Fitting a nanobody to a colicin E3-like ribonuclease domain

How can one binder cover a hydrophobic patch while also satisfying the lysines and arginines beside it? That is the chemical problem at this site on a colicin E3-like ribonuclease domain-containing protein from Bacillota. Every structure and every verdict on binding here comes from computation, not experiment.

Target sequence: MEKSERNWREVPFKDYPVVEFLALHRTNHRWKKEWIHTDKKKRRYYHKDPLHGEVEVYDKNGYHIGVLTPQGDHHPTKGKVEGRTINI

Starting nanobody: QLQLVESGGGLVQAGGSLRLSCTASGSTNVMGWFRQGPGKEREFVASIVTDDGDTYYVDSVKGRFTISRDNAKNTLYLQMNSLKSEDTAVYYCAAFRITPYSVSIHWGKGTRVTVSS

A model of the two together, with the target as the first chain:
Amino acid sequence: MEKSERNWREVPFKDYPVVEFLALHRTNHRWKKEWIHTDKKKRRYYHKDPLHGEVEVYDKNGYHIGVLTPQGDHHPTKGKVEGRTINI
Amino acid sequence: QLQLVESGGGLVQAGGSLRLSCTASGSTNVMGWFRQGPGKEREFVASIVTDDGDTYYVDSVKGRFTISRDNAKNTLYLQMNSLKSEDTAVYYCAAFRITPYSVSIHWGKGTRVTVSS
């Protein structure tokens, strides 16, 4: 359990370092109550995990490809979930 | 795994310039720079999208810093002009990489920039 940094659950996703680095913008699509974000050329899709403050990453077709920390690091215990998708 | 080797940091007077470099050992999707000042959180500085060359900057460095990349050398640059004391930080090279096995940002070890007044 990570407690040494910010409470990322309470940070707006637009203020996440990874969102700035990848120049992501909000789409009109949501995963549950979380807005889905994408890059300028819609190469990949991203949304916040509201329970842990992590970042779920999907390919251009909406298939899940991994999980990032809010800083964008490789997630130590979570990864790609086969068959997980979003509507985009 | 992807290796990022930074160089170019140092001590410089306010108003001066430095050029940071970062060489990547493999392919990347986005490269960029973050910095961490004393007692502060790591913050975004600038990024460049590898395949189309689009660039992005935090507002506080726009017009002063220029990010660029030499594709043949797989080397990222940050030209830092008109440096201010608030630019004092450890600067980290960062690369976003997607492989069949992982999605992550990879980090360099950082290079220190100190701007004296």

Numbering is sequential along each chain, not by an antibody scheme. At the start, binder V30, F34, F44, S47, A94 and I105 surround F21 on a target helix, while binder D51, D52 and D54 pair with a basic target loop bearing K40, K41 and R43. Each variant is made from and compared with the parent, the best design so far.

Problem 1. Binder G32 grazes target F21. What follows from G to N at position 32?

Solution. The mutation is predicted to diminish binding sharply. No reliable pose emerges, which suggests that the amide side chain needs space occupied by the target's ring. G32 stays.

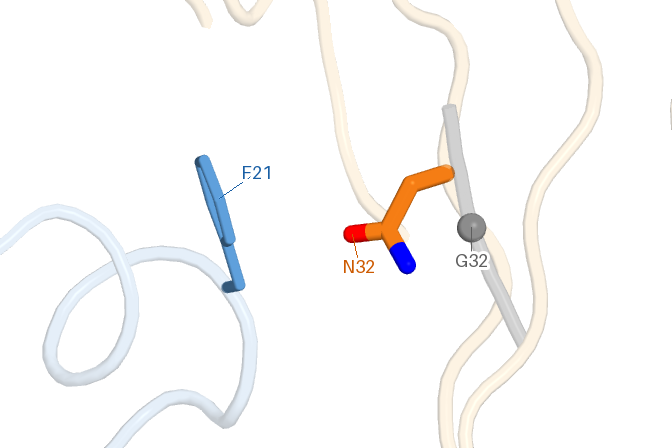
G to N at position 32 beside target F21, with the old side chain gray, the new one orange and the target blue. Only one of the repeated predictions is pictured each time, with dashes for its possible hydrogen bonds; only those that persist from model to model count as bonds in the text.

Problem 2. How does F to W at position 96 fare together with I to T at position 105?

Solution. The variant comes out far behind in the prediction and is dropped. Binder F96 rests against target L22, R44, Y46 and L68; in a shifted pose, W96 meets V18, F21, L22 and G72. Binder T105 hydrogen-bonds to the target G72 backbone but lacks isoleucine's contact with F21. Either the larger ring or the lost hydrophobic cover could be responsible.

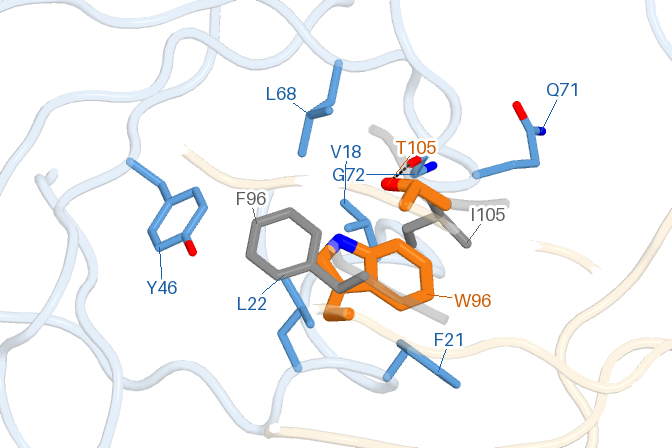
F to W at position 96 and I to T at position 105, with target V18, F21, L22 and G72.

Problem 3. What about F to T at position 96 with V to R at position 103?

Solution. Predicted binding is about level, and the parent stays. Of phenylalanine's partners, binder T96 keeps only target L22. Binder R103 gives up valine's contacts with target V57, G66 and L68, but still touches I65 and adds a hydrogen bond to its backbone. New polar contacts, including one from binder E41 to target S4, may offset the lost packing.

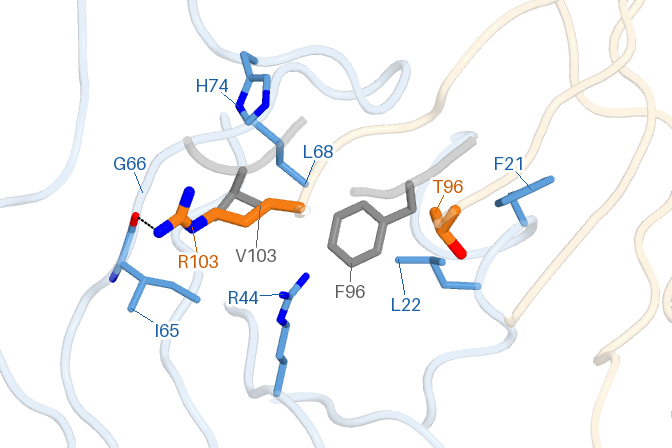
F to T at position 96 and V to R at position 103, with target L22, R44, I65 and L68.

Problem 4. What happens with G to R at position 32 and S to G at position 102?

Solution. The variant is much less likely to bind, by the model, and is discarded. The original residues only skim target F21 and H74, respectively, and the variant cannot be placed with confidence. Crowding by arginine would match the asparagine result, though neither mutation is isolated.

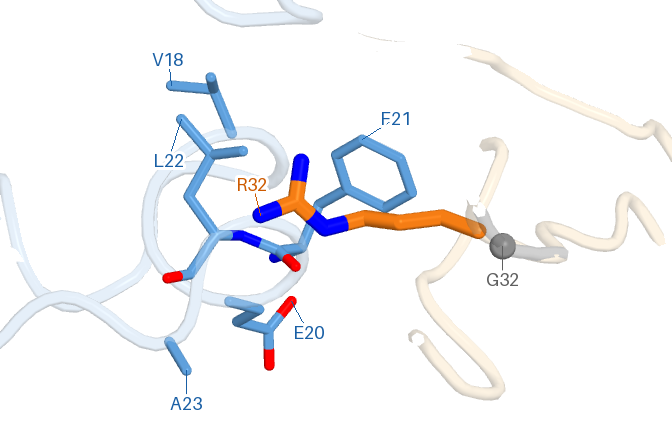
G to R at position 32, overlaid on the parent's pose, near target E20, F21 and L22.

Problem 5. Does G to H at position 32 suit the neighboring target F21?

Solution. The modelled interface deteriorates severely, so glycine remains. Histidine can stack with phenylalanine, but here glycine's light contact gives way to no dependable pose. There is probably no room for another ring.

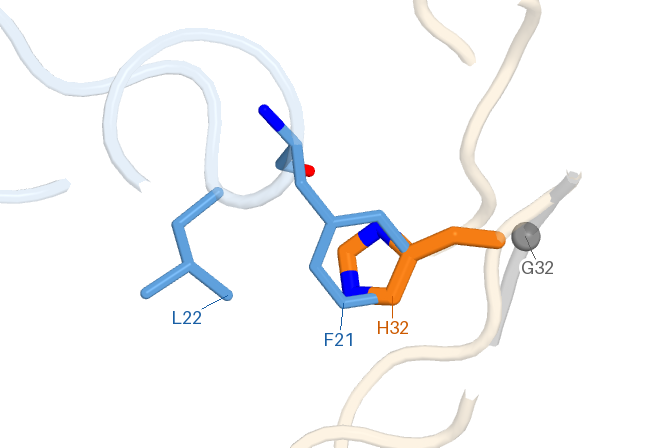
G to H at position 32, overlaid on the parent's pose, with target F21 and L22.

Problem 6. What is the effect of I to L at both positions 98 and 105?

Solution. The pair is predicted to boost binding and becomes the parent. Binder residue 98 keeps target R44 and exchanges I65 for R43. Binder L105 still lies against target F21 and G72, although the backbone hydrogen bond to G72 is absent in this model. Binder T99 gains a backbone hydrogen bond to target R44. Leucine branches farther from the backbone than isoleucine and may let the loop settle better, but neither mutation can be credited alone.

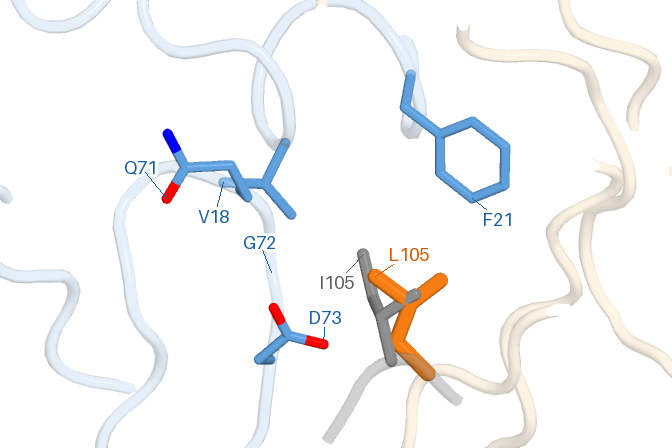
I to L at position 105, with target V18, F21 and G72.

Problem 7. How does the parent respond to S to A at position 47 plus F to W at position 96?

Solution. This is a far poorer predicted binder, with no trustworthy pose, and is set aside. Alanine lacks the hydroxyl with which binder S47 can hydrogen-bond to the target F21 backbone, and tryptophan enlarges a ring already touching target L22 and L68. Either could do the damage.

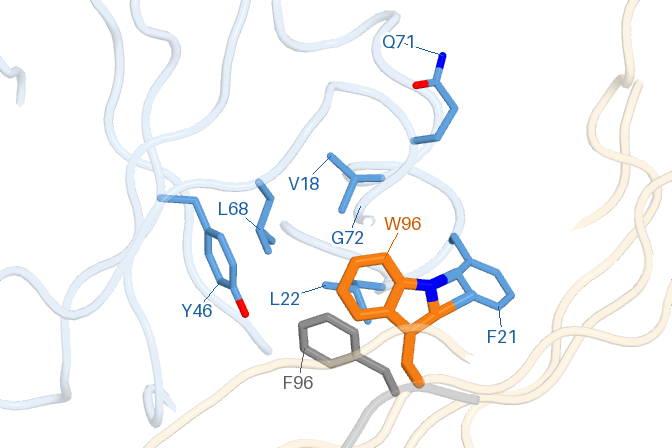
F to W at position 96, with target F21, L22, Y46 and L68.

Problem 8. What does F to Y at position 96 do by itself?

Solution. The modelled interface improves, and Y96 is carried forward. The ring keeps target L22 and loses L68, while gaining hydrogen bonds to target R44 and Y46. Tyrosine plausibly suits this border between hydrophobic and polar surface because it offers something to each.

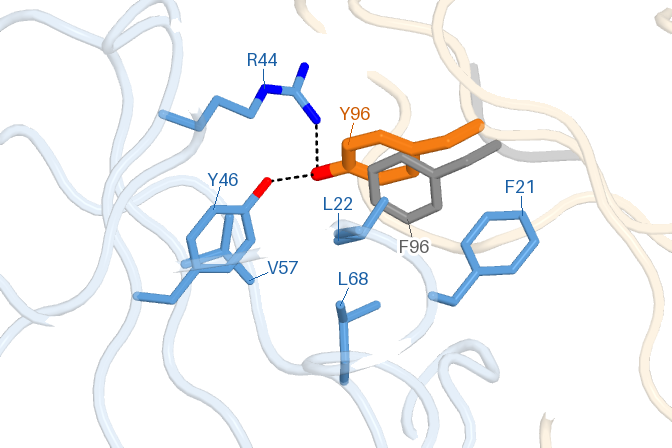
F to Y at position 96, with target L22, R44, Y46 and L68.

Problem 9. What comes of V to K at position 30 with Y to W at position 96?

Solution. The prediction puts this variant far behind, and the parent stands. No credible pose is found. Lysine brings charge to where binder V30 covers target F21 and L22, and tryptophan removes the hydroxyl facing target R44 and Y46. Both are reasonable suspects.

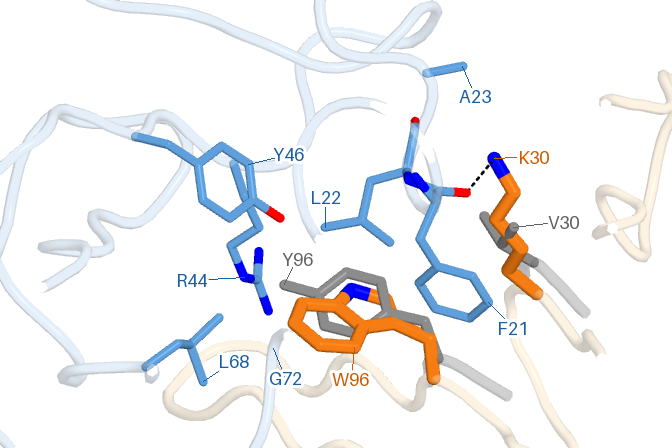
V to K at position 30 and Y to W at position 96, with target F21, L22, R44 and Y46.

Problem 10. How does S to Y at position 102 compare?

Solution. Predicted binding is essentially unchanged, and serine stays. In both parent and variant, binder residue 102 hydrogen-bonds to target R44 through its own backbone, which likely explains why the side chain matters little.

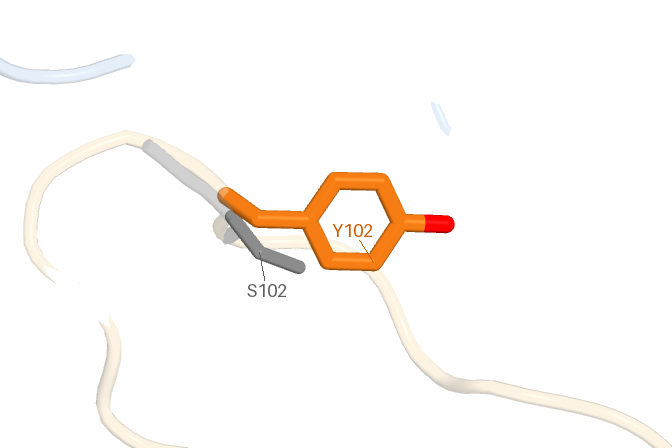
S to Y at position 102, with no target residue near enough to be drawn.

Problem 11. What results from S to I at position 47 and A to W at position 94?

Solution. Together they are predicted to diminish binding greatly, and neither is kept. Both small binder residues touch target F21, and S47 also bonds to its backbone. The variant has no reliable pose, perhaps because the larger side chains fill the hollow that receives the ring.

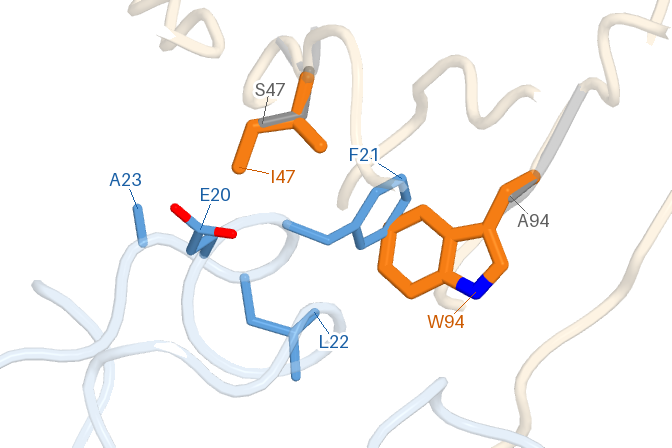
S to I at position 47 and A to W at position 94, overlaid on the parent's pose, with target E20, F21, L22 and A23.

Problem 12. And A to F at position 94 with S to Q at position 102?

Solution. By the model, the variant is far less likely to bind, so it is dropped. Binder F94 still touches target F21, but the pose moves and binder V30 leaves target F21 and L22. Binder Q102 loses the backbone bond to target R44. Since position 102 tolerates tyrosine, bulk at 94 is the likelier cause, though unproven.

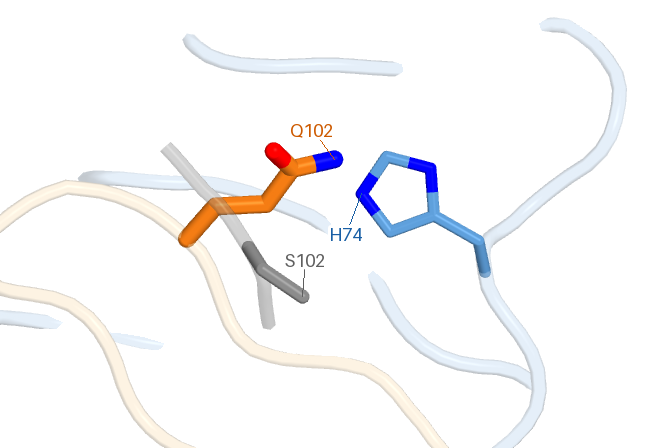
S to Q at position 102, with target H74.

Problem 13. Binder Y56 leans on target A23. What does Y to W at position 56 bring?

Solution. The modelled interface deteriorates greatly, and tyrosine is retained. Tryptophan also meets target A23, so the local contact does not explain the result. The losses lie elsewhere: binder F34, E41 and R42 give up contacts with target P17, R6 and Q71, respectively.

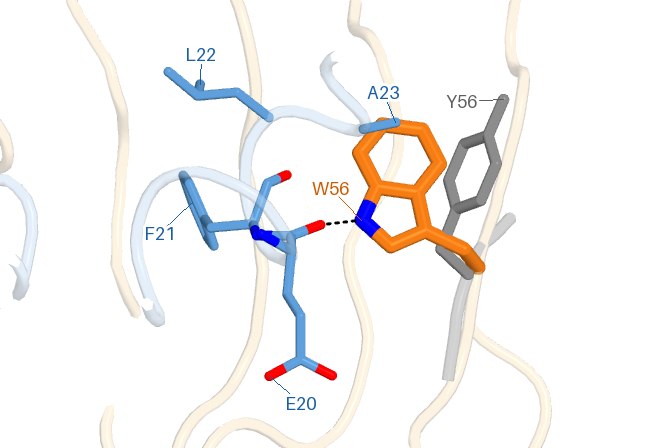
Y to W at position 56, with target E20, F21, L22 and A23.

Problem 14. How does G to A at position 32 turn out?

Solution. It gives a much poorer predicted binder, and glycine stays. Even a methyl group beside target F21 leaves no convincing pose. The position appears to need glycine, for the space it leaves or the backbone shapes it allows.

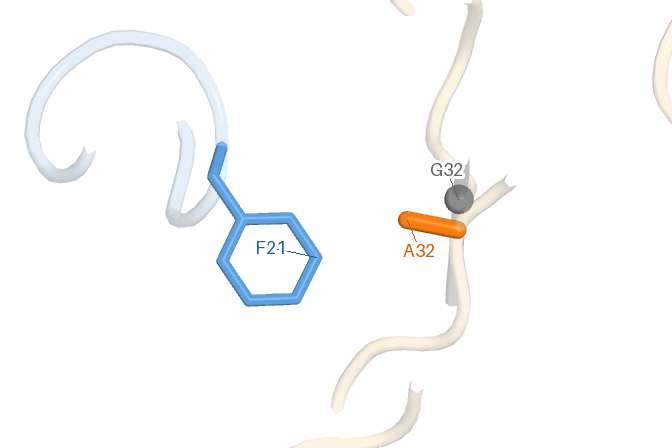
G to A at position 32, with target F21.

Problem 15. Binder L98 lies along target R43 and R44. What does L to D at position 98 do?

Solution. The prediction is roughly a tie, and leucine remains. Aspartate keeps the R43 contact and forms a salt bridge with R44, but the hydrogen bonds from binder Y96 to target Y46 and from binder R42 to target Q71 disappear. These losses, and the cost of stripping water from a charge, may cancel the gain.

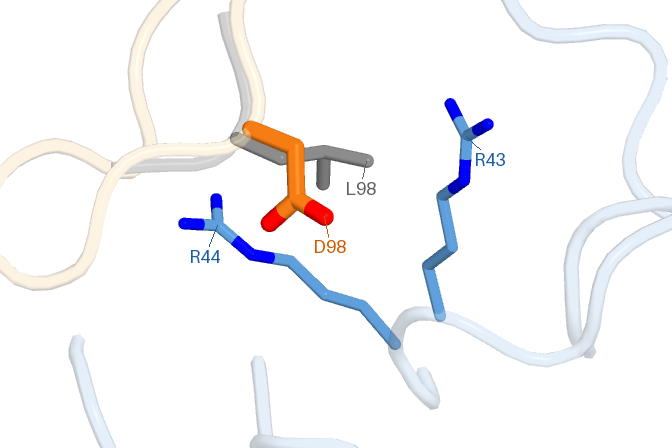
L to D at position 98, with target R43 and R44.

Problem 16. What follows from R to L at position 97 with S to G at position 104?

Solution. The variant comes out ahead in the prediction and becomes the parent. Binder residue 97 only brushes target R44 before and after. Binder S104 sits against target H74, whereas G104 just skims L68, G72 and H74. The contacts do not explain the gain. Less positive charge near a basic surface, or a more pliable loop, might contribute.

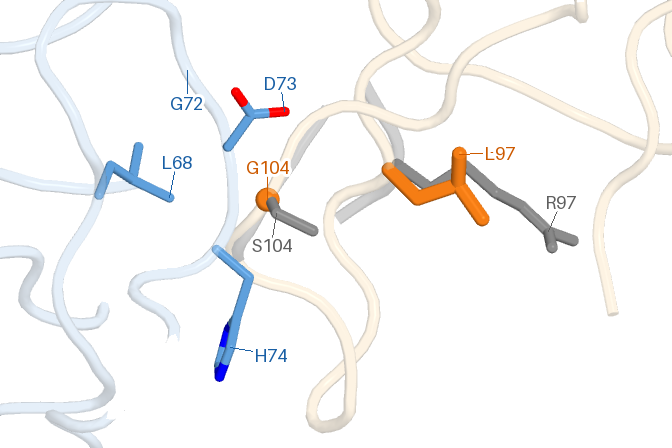
R to L at position 97 and S to G at position 104, with target L68, G72, D73 and H74.

Problem 17. What is the effect of Y to L at position 96?

Solution. Predicted binding holds about steady, and tyrosine is kept. Leucine loses the hydrogen bonds to target R44 and Y46 but touches F21 as well as L22. The pose shifts, adding salt bridges from binder E41 to target R6 and from binder D52 to target K41 and R43. These may compensate, so tyrosine's bonds seem useful but replaceable.

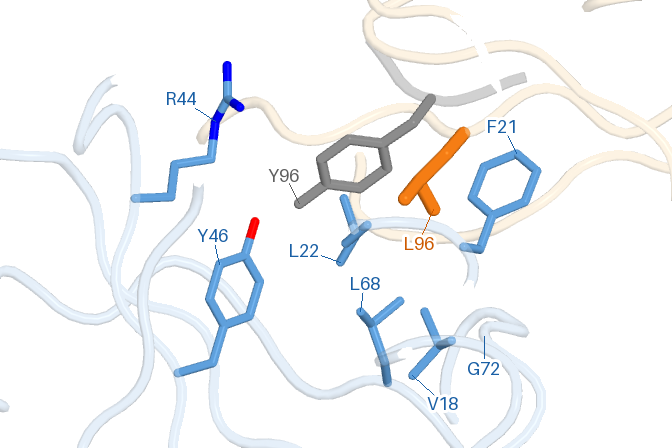
Y to L at position 96, with target F21, L22, R44 and Y46.

The best design overall is variant 16, a far better predicted binder than the start. It carries F to Y at position 96, R to L at position 97, I to L at positions 98 and 105, and S to G at position 104.

Final nanobody: QLQLVESGGGLVQAGGSLRLSCTASGSTNVMGWFRQGPGKEREFVASIVTDDGDTYYVDSVKGRFTISRDNAKNTLYLQMNSLKSEDTAVYYCAAYLLTPYSVGLHWGKGTRVTVSS

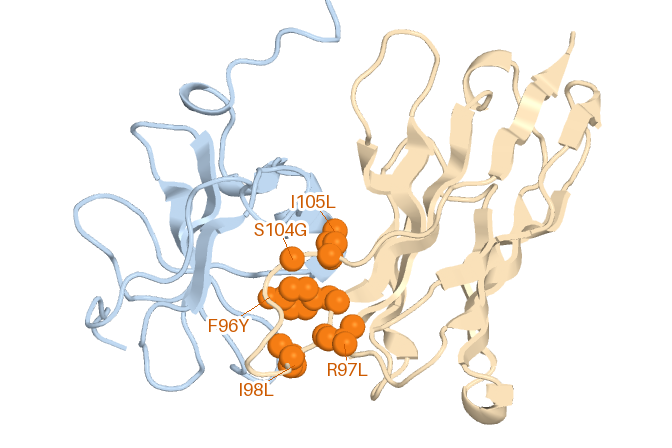
The final complex, with the target pale blue, the binder pale orange and side chains that differ from the start as orange spheres.

The predictions favor a binder that encloses target F21 without crowding it. Hydrophobic binder V30, F34, F44 and L105 form the walls, while G32, S47 and A94 stay small, with serine bonding to the target backbone. Nearby, binder V103 covers target I65, G66 and L68, and binder W107 hydrogen-bonds to target D73.

Along the target's basic loop, the favored design keeps acidic D51, D52 and D54 and holds target R44 through Y96 and the backbones of T99 and S102. Tyrosine beats phenylalanine at binder position 96, with leucine about equal to tyrosine. Position 98 accepts leucine or aspartate, and L97 with G104 is favored as a pair.

The predictions argue most directly against any side chain at binder position 32 and against tryptophan at 56. They also disfavor tryptophan at 96, large rings at 94, replacing S47, lysine at 30 and threonine at 105, although each of these appears only alongside another mutation.